The nanobody covers a patch of the Aerococcus YdhG-like domain-containing protein made mostly of strands and loops, where tyrosines and lysines lie alongside exposed backbone.

Target sequence: MEFIPEIDAYIEAQDEVAQAALHELRRRLAEALPTCYEKISYGMPTIADKKVVFHYSAAKKHLGIYPFPETIDHFINQVGQYRTGKGTLAFPYGTEIPYELLITLAQYNYQNQA

Starting nanobody: QVQLQESGGGLVQAGGSLRLSCAASGSPLSNMETDWDRQAPGKQRELVATITPGGTLTYADSVKGRFTISRDNAKNTVYLQMNSLKPEDTAVYYCNALARDSSGDFHDYWGQGTQVTVSS

Backbone model:
Amino acid sequence: MEFIPEIDAYIEAQDEVAQAALHELRRRLAEALPTCYEKISYGMPTIADKKVVFHYSAAKKHLGIYPFPETIDHFINQVGQYRTGKGTLAFPYGTEIPYELLITLAQYNYQNQA
Amino acid sequence: QVQLQESGGGLVQAGGSLRLSCAASGSPLSNMETDWDRQAPGKQRELVATITPGGTLTYADSVKGRFTISRDNAKNTVYLQMNSLKPEDTAVYYCNALARDSSGDFHDYWGQGTQVTVSS
């Protein structure tokens, strides 16, 4: 997966704690989903292939993940504590962010693009 | 349910022009961000141009000054005017509409793509 400068600029504009979380997530997504591409949609970093895989963003105190409601419903026993909307998860920076779980959601969306 | 149909692709000589259309049914594109993405042979798909619900336009550096995205709300159609075409613009062009509902949840819709081939 090729990194685009628009997402570099997005990350560099954030506070240091958000930058650390965004870089870690981005690196893991690139490793797990090498055929996906990056873009900015709705002002947010976005991973896509034939469809959008998910959007992610930095809020002041948390990493925001938008993996679509159907995916959250499928993984509700694992992600329910992070749910702040039907299609929205929030991960506070002061905690251990479960990157492996986030990659699992991304891989699920990638595999179910048909 | 939103459905998107691209049209206007074809074969064109370098330096020529094409206008792509993305016609939508089921919901107004004026309430969505609409993107044109493209995929050249052997390359990753990339964002080309964006129009937001508010009318803000963005372009990839490779197409700035040559391509123009626009929206006709009466026809529920987004256009990509492609001028000064180069062989490097050869790709399948995809329309993507992205909606954010009142709960803040995203919904994405894609067309099937239209082929643009620019000969030297």
């Amino acid at each position: 997966m090729e990194f685009i400068p628009e997402i570099d600029a997005y990350i560099e504009a954030q506070d240091e704690v958000a930058q650390a979380a965004l870089h870690e997530l981005r690196r893991r997504l690139a490793e797990a989903l090498p055929t996906c591409y990056e873009k900015i949609s709705y002002g947010m970093p976005t991973i896509a292939d034939k469809k959008v895989v998910f959007h992610y963003s930095a809020a002041k105190k948390h990493l925001g993940i938008y993996p679509f409601p159907e995916t959250i419903d499928h993984f509700i026993n694992q992600v329910g504590q992070y749910r702040t909307g039907k299609g929205t998860l929030a991960f506070p920076y002061g905690t251990e962010i479960p990157y492996e779980l986030l990659i699992t959601l991304a891989q699920y969306n990638y595999q179910n693009q048909a | 349910q939103v459905q998107l149909q691209e049209s206007g692709g074809g074969l064109v000589q370098a330096g020529g022009s094409l206008r792509l259309s993305c016609a939508a049914s089921g919901s107004p594109l004026s309430n969505m961000e609409t993107d044109w993405d493209r995929q050249a042979p052997g390359k990753q798909r990339e964002l080309v141009a964006t129009i937001t619900p508010g009318g803000t336009l963005t372009y990839a550096d490779s197409v700035k000054g040559r391509f123009t995205i626009s929206r006709d709300n009466a026809k529920n159609t987004v256009y990509l005017q492609m001028n000064s075409l180069k062989p490097e613009d050869t790709a399948v062009y995809y329309c993507n509409a992205l909606a954010r509902d009142s709960s803040g949840d995203f919904h994405d819709y894609w067309g099937q793509g239209t082929q643009v081939t620019v000969s030297s």

All structures here are predicted, and every outcome is computed from them rather than measured. Numbering runs sequentially along each chain, without an antibody scheme.

At the start, the binder's framework lies against target Y37 and K39, CDR1 meets target S41 and Y42, and CDR3 reaches from Y42 to the target loop around K86. Each trial mutates the working design, meaning the best nanobody so far, and is compared with it.

## Trial 1: S103D+D105V

In CDR3, S103 has no steady partner, while D105 rests against target K86 and G87 and hydrogen-bonds to the G87 backbone. The pair ranks much higher and is carried forward.

V105 sits against target P69 and K86, D103 only grazes K86, and binder D35 loses its hydrogen bond to target S41. Valine plausibly suits the proline ring and lysine's hydrocarbon stem, but the mutations' contributions cannot be separated here.

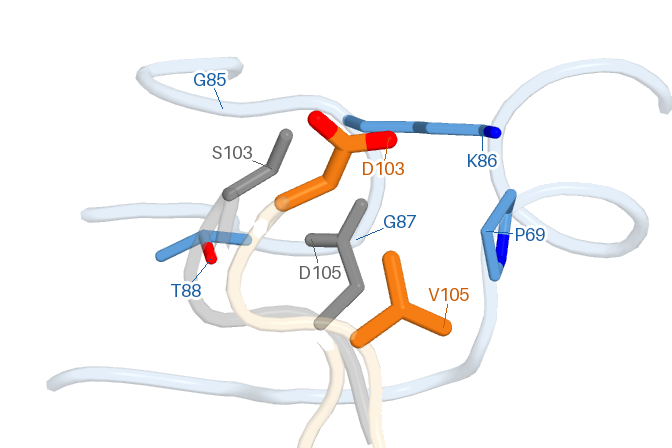
S103D+D105V near target P69, K86 and G87, with old side chains gray, new ones orange and target residues blue. Only one of the repeated predictions is pictured each time, with dashes for its possible hydrogen bonds; a bond that most other predictions lack is treated as absent in the text.

## Trial 2: L98F

L98 in CDR3 contacts target Y42 and H55, and its backbone hydrogen-bonds to Y42. Phenylalanine is predicted to destabilize the complex severely. The variant cannot be placed reliably, perhaps because the ring needs more room than this site offers.

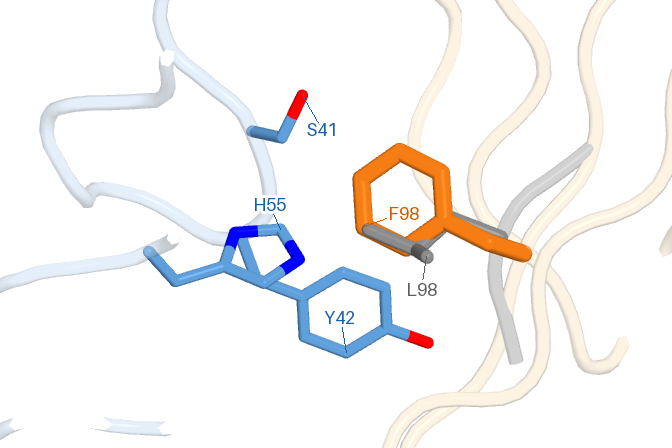
L98F beside target S41, Y42 and H55.

## Trial 3: V105E

Glutamate replaces the CDR3 valine lying against target P69 and K86. Predicted affinity is far lower, and no dependable binding geometry emerges. Despite the nearby lysine, this spot seems to prefer nonpolar contact to a negative charge.

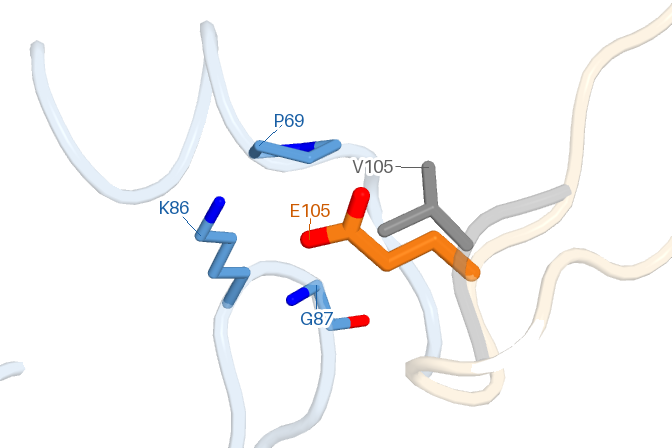
V105E with target P69, K86 and G87.

## Trial 4: N31W+E33I

In CDR1, N31 brushes target Y42, while E33 contacts target S41 and Y42 and hydrogen-bonds to the Y42 backbone. The combination ranks far lower, with its placement uncertain. Isoleucine cannot make that side-chain bond and tryptophan adds considerable bulk, so either could be responsible.

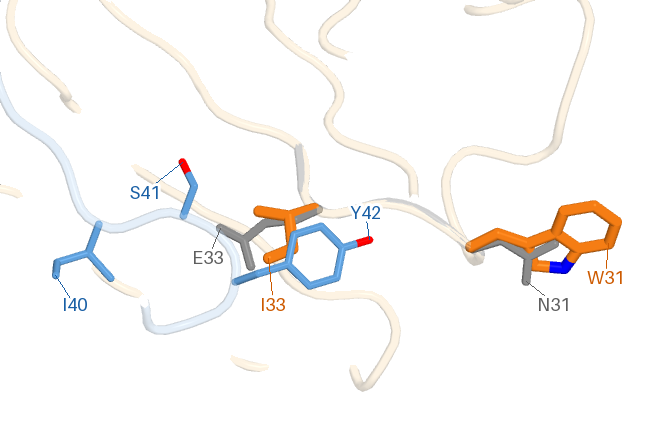
N31W+E33I laid onto the earlier design's pose, near target I40, S41 and Y42.

## Trial 5: N31L

This time N31, at the fringe of target Y42, changes alone. The variant underperforms in silico. Leucine makes the same glancing contact, so the contacts do not explain the loss.

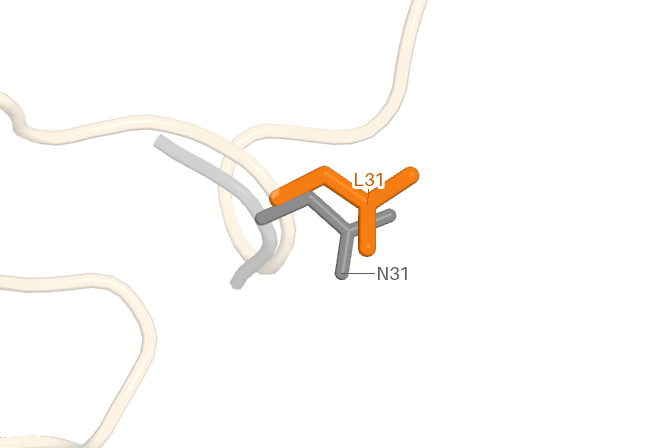
N31L, with no target residue close enough to draw.

## Trial 6: E33N

A shorter, neutral amide replaces the CDR1 glutamate that meets target S41 and Y42. Predicted affinity is about the same, and the working design keeps E33.

N33 preserves the bond to the target Y42 backbone and, along with binder D35, gains one to S41. Binder Q44 also bonds to the target T35 backbone, but binder L98 loses its backbone bond and binder D61 approaches the like-charged target E6. Hydrogen bonding may matter more than charge at position 33.

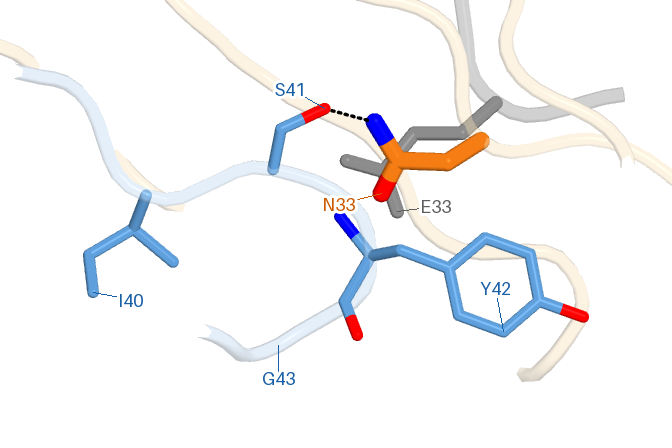
E33N beside target I40, S41, Y42 and G43.

## Trial 7: E33H

Histidine now replaces E33, the partner of the target Y42 backbone. This is expected to be a much weaker binder, and its orientation is unresolved. Histidine can hydrogen-bond, but its rigid ring may not fit the required geometry.

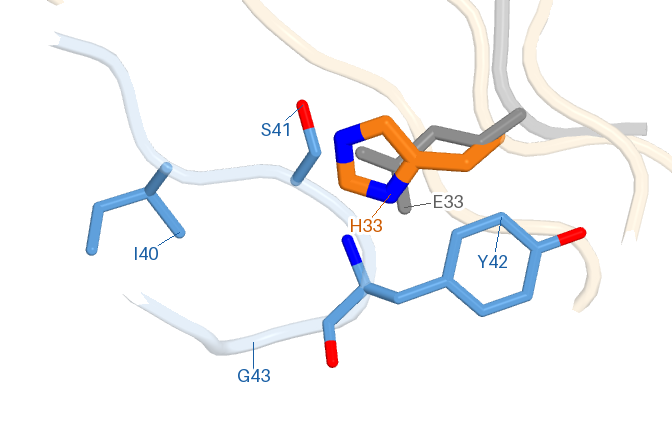
E33H near target S41 and Y42.

## Trial 8: F106Y

F106 in CDR3 nestles among target Y42, M44, H55 and Y66. Tyrosine ranks lower. It keeps the same neighbours, so the cost may come from putting a hydroxyl in a largely nonpolar pocket without a hydrogen-bond partner.

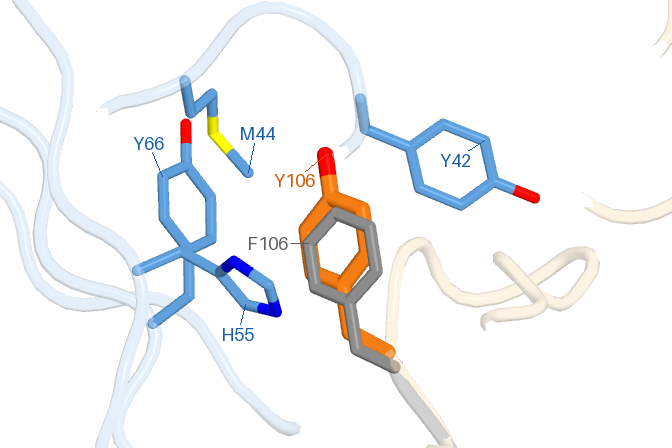
F106Y among target Y42, M44, H55 and Y66.

## Trial 9: P53L+D108A

P53 in CDR2 skims target Y42, while D108 in CDR3 contacts target V52 and hydrogen-bonds to its backbone. Together the mutations are predicted to destabilize the complex greatly.

L53 makes fuller contact with Y42, but A108 loses the bond and hardly reaches target K51 and V52. The salt bridge from binder D37 to target K39 also disappears. These polar losses probably outweigh the added packing, though neither mutation is tested alone.

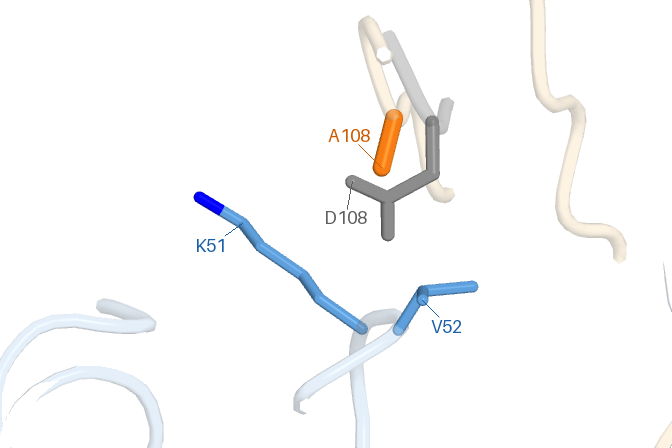
D108A beside target K51 and V52.

## Trial 10: R100L

R100 in CDR3 makes only light contact with target Y42 and Y66. Leucine outperforms it in silico and joins the working design.

L100 settles against both tyrosines, whose rings likely suit a compact hydrophobic side chain better than a long, charged one. Binder D103 gains a backbone-to-backbone bond with target K86, binder D35 regains its bond to target S41, and binder D37 presses against target K39. Binder L98 gives up its backbone bond to Y42.

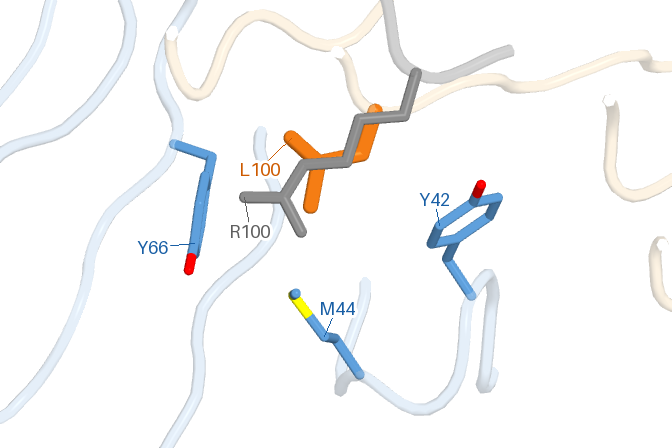
R100L with target Y42, M44 and Y66.

## Trial 11: L98S

In the updated working design, L98 leans on target S41. With serine, predicted affinity is much lower.

S98 scarcely reaches target S41 and Y42. Binder D108 trades its bond with the target V52 backbone for one with target H55, and binder D35 loses its bond to S41. Taken with L98F, this suggests a space sized for leucine.

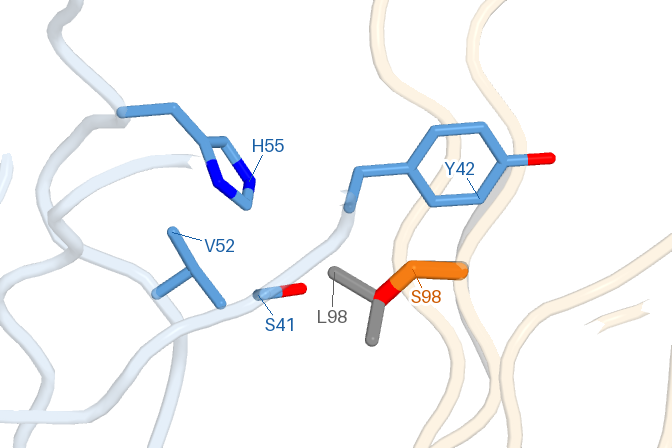
L98S near target S41, Y42, V52 and H55.

## Trial 12: E33P+D108S

Binder E33 and D108 hydrogen-bond to the backbones of target Y42 and V52 respectively, and D108 also touches target F68. The double mutant ranks far lower and has no trustworthy placement. Proline cannot supply glutamate's bond and serine may be too short to replace aspartate, but the blame cannot be divided.

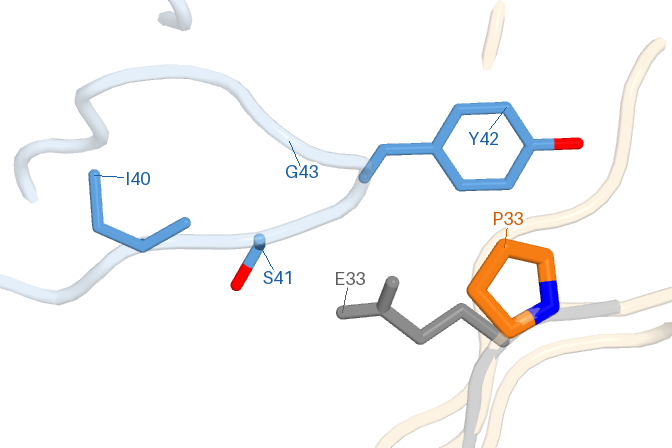
E33P laid onto the earlier design's pose, beside target S41 and Y42.

## Trial 13: G104S+D108N

In CDR3, G104 lightly touches target Y66, G87 and T88, while D108 meets target V52 and F68. This pair underperforms by a wide margin in silico.

S104 keeps the same faint contacts, and N108 retains the V52 backbone bond while exchanging F68 for target K51. Binder D37 loses packing against target Y37 and K39. Glycine's flexibility or aspartate's charge could matter, but the contacts do not settle which.

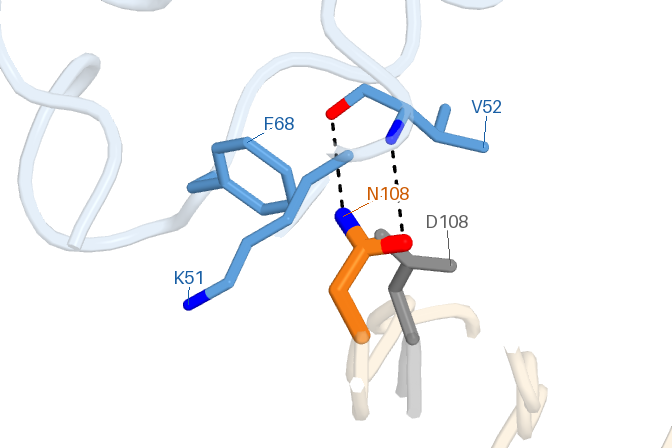
D108N with target K51, V52 and F68.

## Trial 14: V105N

Asparagine replaces the valine resting on target P69 and K86. The result is expected to be a far weaker binder.

N105 keeps P69 and hydrogen-bonds to the target G87 backbone, as the original aspartate does, but loses K86. Binder L100 also loses its packing against target Y66. As with V105E, nonpolar contact appears more valuable here than a polar group.

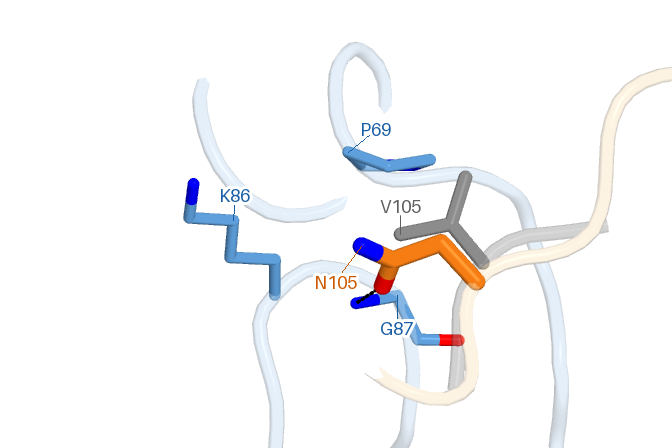
V105N beside target P69, K86 and G87.

## Trial 15: E33Y

Tyrosine replaces E33 against target S41 and Y42. Predicted affinity is sharply lower, and no convincing arrangement is found. Together with histidine, this suggests that rings fit poorly beside this stretch of target backbone.

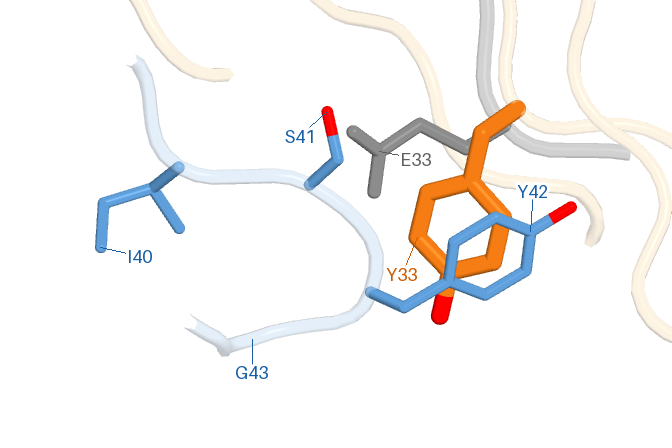
E33Y near target I40, S41, Y42 and G43.

## Trial 16: A99L

A99 in CDR3 has only marginal contact with target Y42. Leucine ranks about level, so alanine stays.

L99 engages Y42 no more closely. Binder L98 recovers its backbone bond to Y42, while binder L100 loses packing against target Y66 and binder D103 loses its backbone bonds to target K86 and G87. These shifts may roughly cancel.

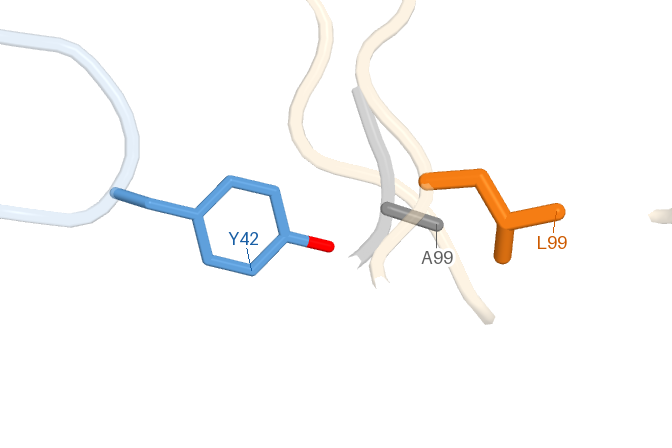
A99L beside target Y42.

## Trial 17: D108R

Arginine replaces the aspartate that bonds to the target V52 backbone and touches target F68. It is predicted to destabilize the complex strongly, leaving the binding mode undefined. A long, positive side chain may crowd the site and repel target K51.

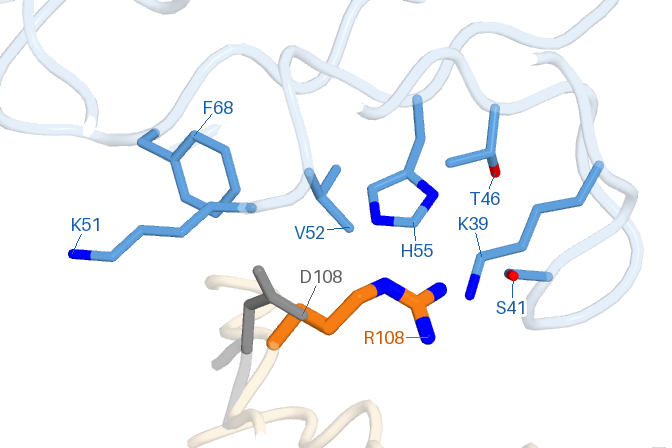
D108R laid onto the earlier design's pose, near target K51, V52, H55 and F68.

## The resulting design

The best design overall is R100L+S103D+D105V. It ranks far higher than the start, although confidence in its predicted interface is only moderate.

Final sequence: QVQLQESGGGLVQAGGSLRLSCAASGSPLSNMETDWDRQAPGKQRELVATITPGGTLTYADSVKGRFTISRDNAKNTVYLQMNSLKPEDTAVYYCNALALDSDGVFHDYWGQGTQVTVSS

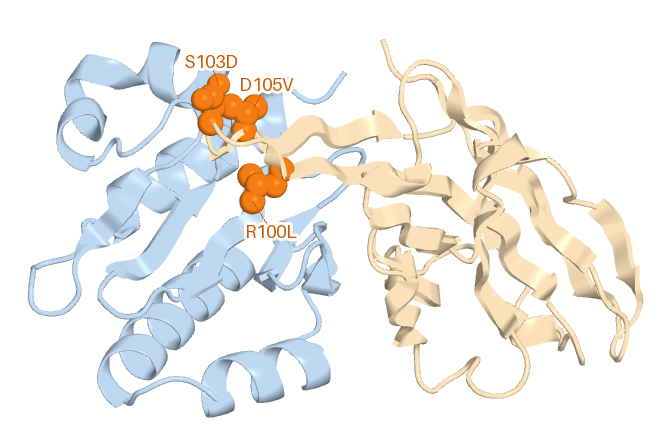
The whole final complex, with the target pale blue, the binder pale orange and the side chains of R100L+S103D+D105V as orange spheres.

## What this target wants from a binder

The predictions favor well-sized nonpolar side chains in CDR3: L98 beside target S41, L100 against target Y42 and Y66, V105 on target P69 and K86, and F106 in the pocket around target M44. Binder D103 pairs with the backbone of target K86 and G87, though its side chain's contribution is never isolated.

Around these, they favor polar groups that reach target backbone: glutamate or asparagine at binder position 33 for Y42, and aspartate at 108 for V52. Binder D35, D37 and N96 hold target K39 through salt bridges and hydrogen bonding, while framework Q44, R45, L47 and W110 extend the interface. None of those supporting positions is mutated, so their importance is inferred from contacts alone.

The predictions argue against rings at binder position 33, leucine at 31, phenylalanine or serine at 98, polar or acidic residues at 105, a hydroxyl on the ring at 106, and arginine at 108.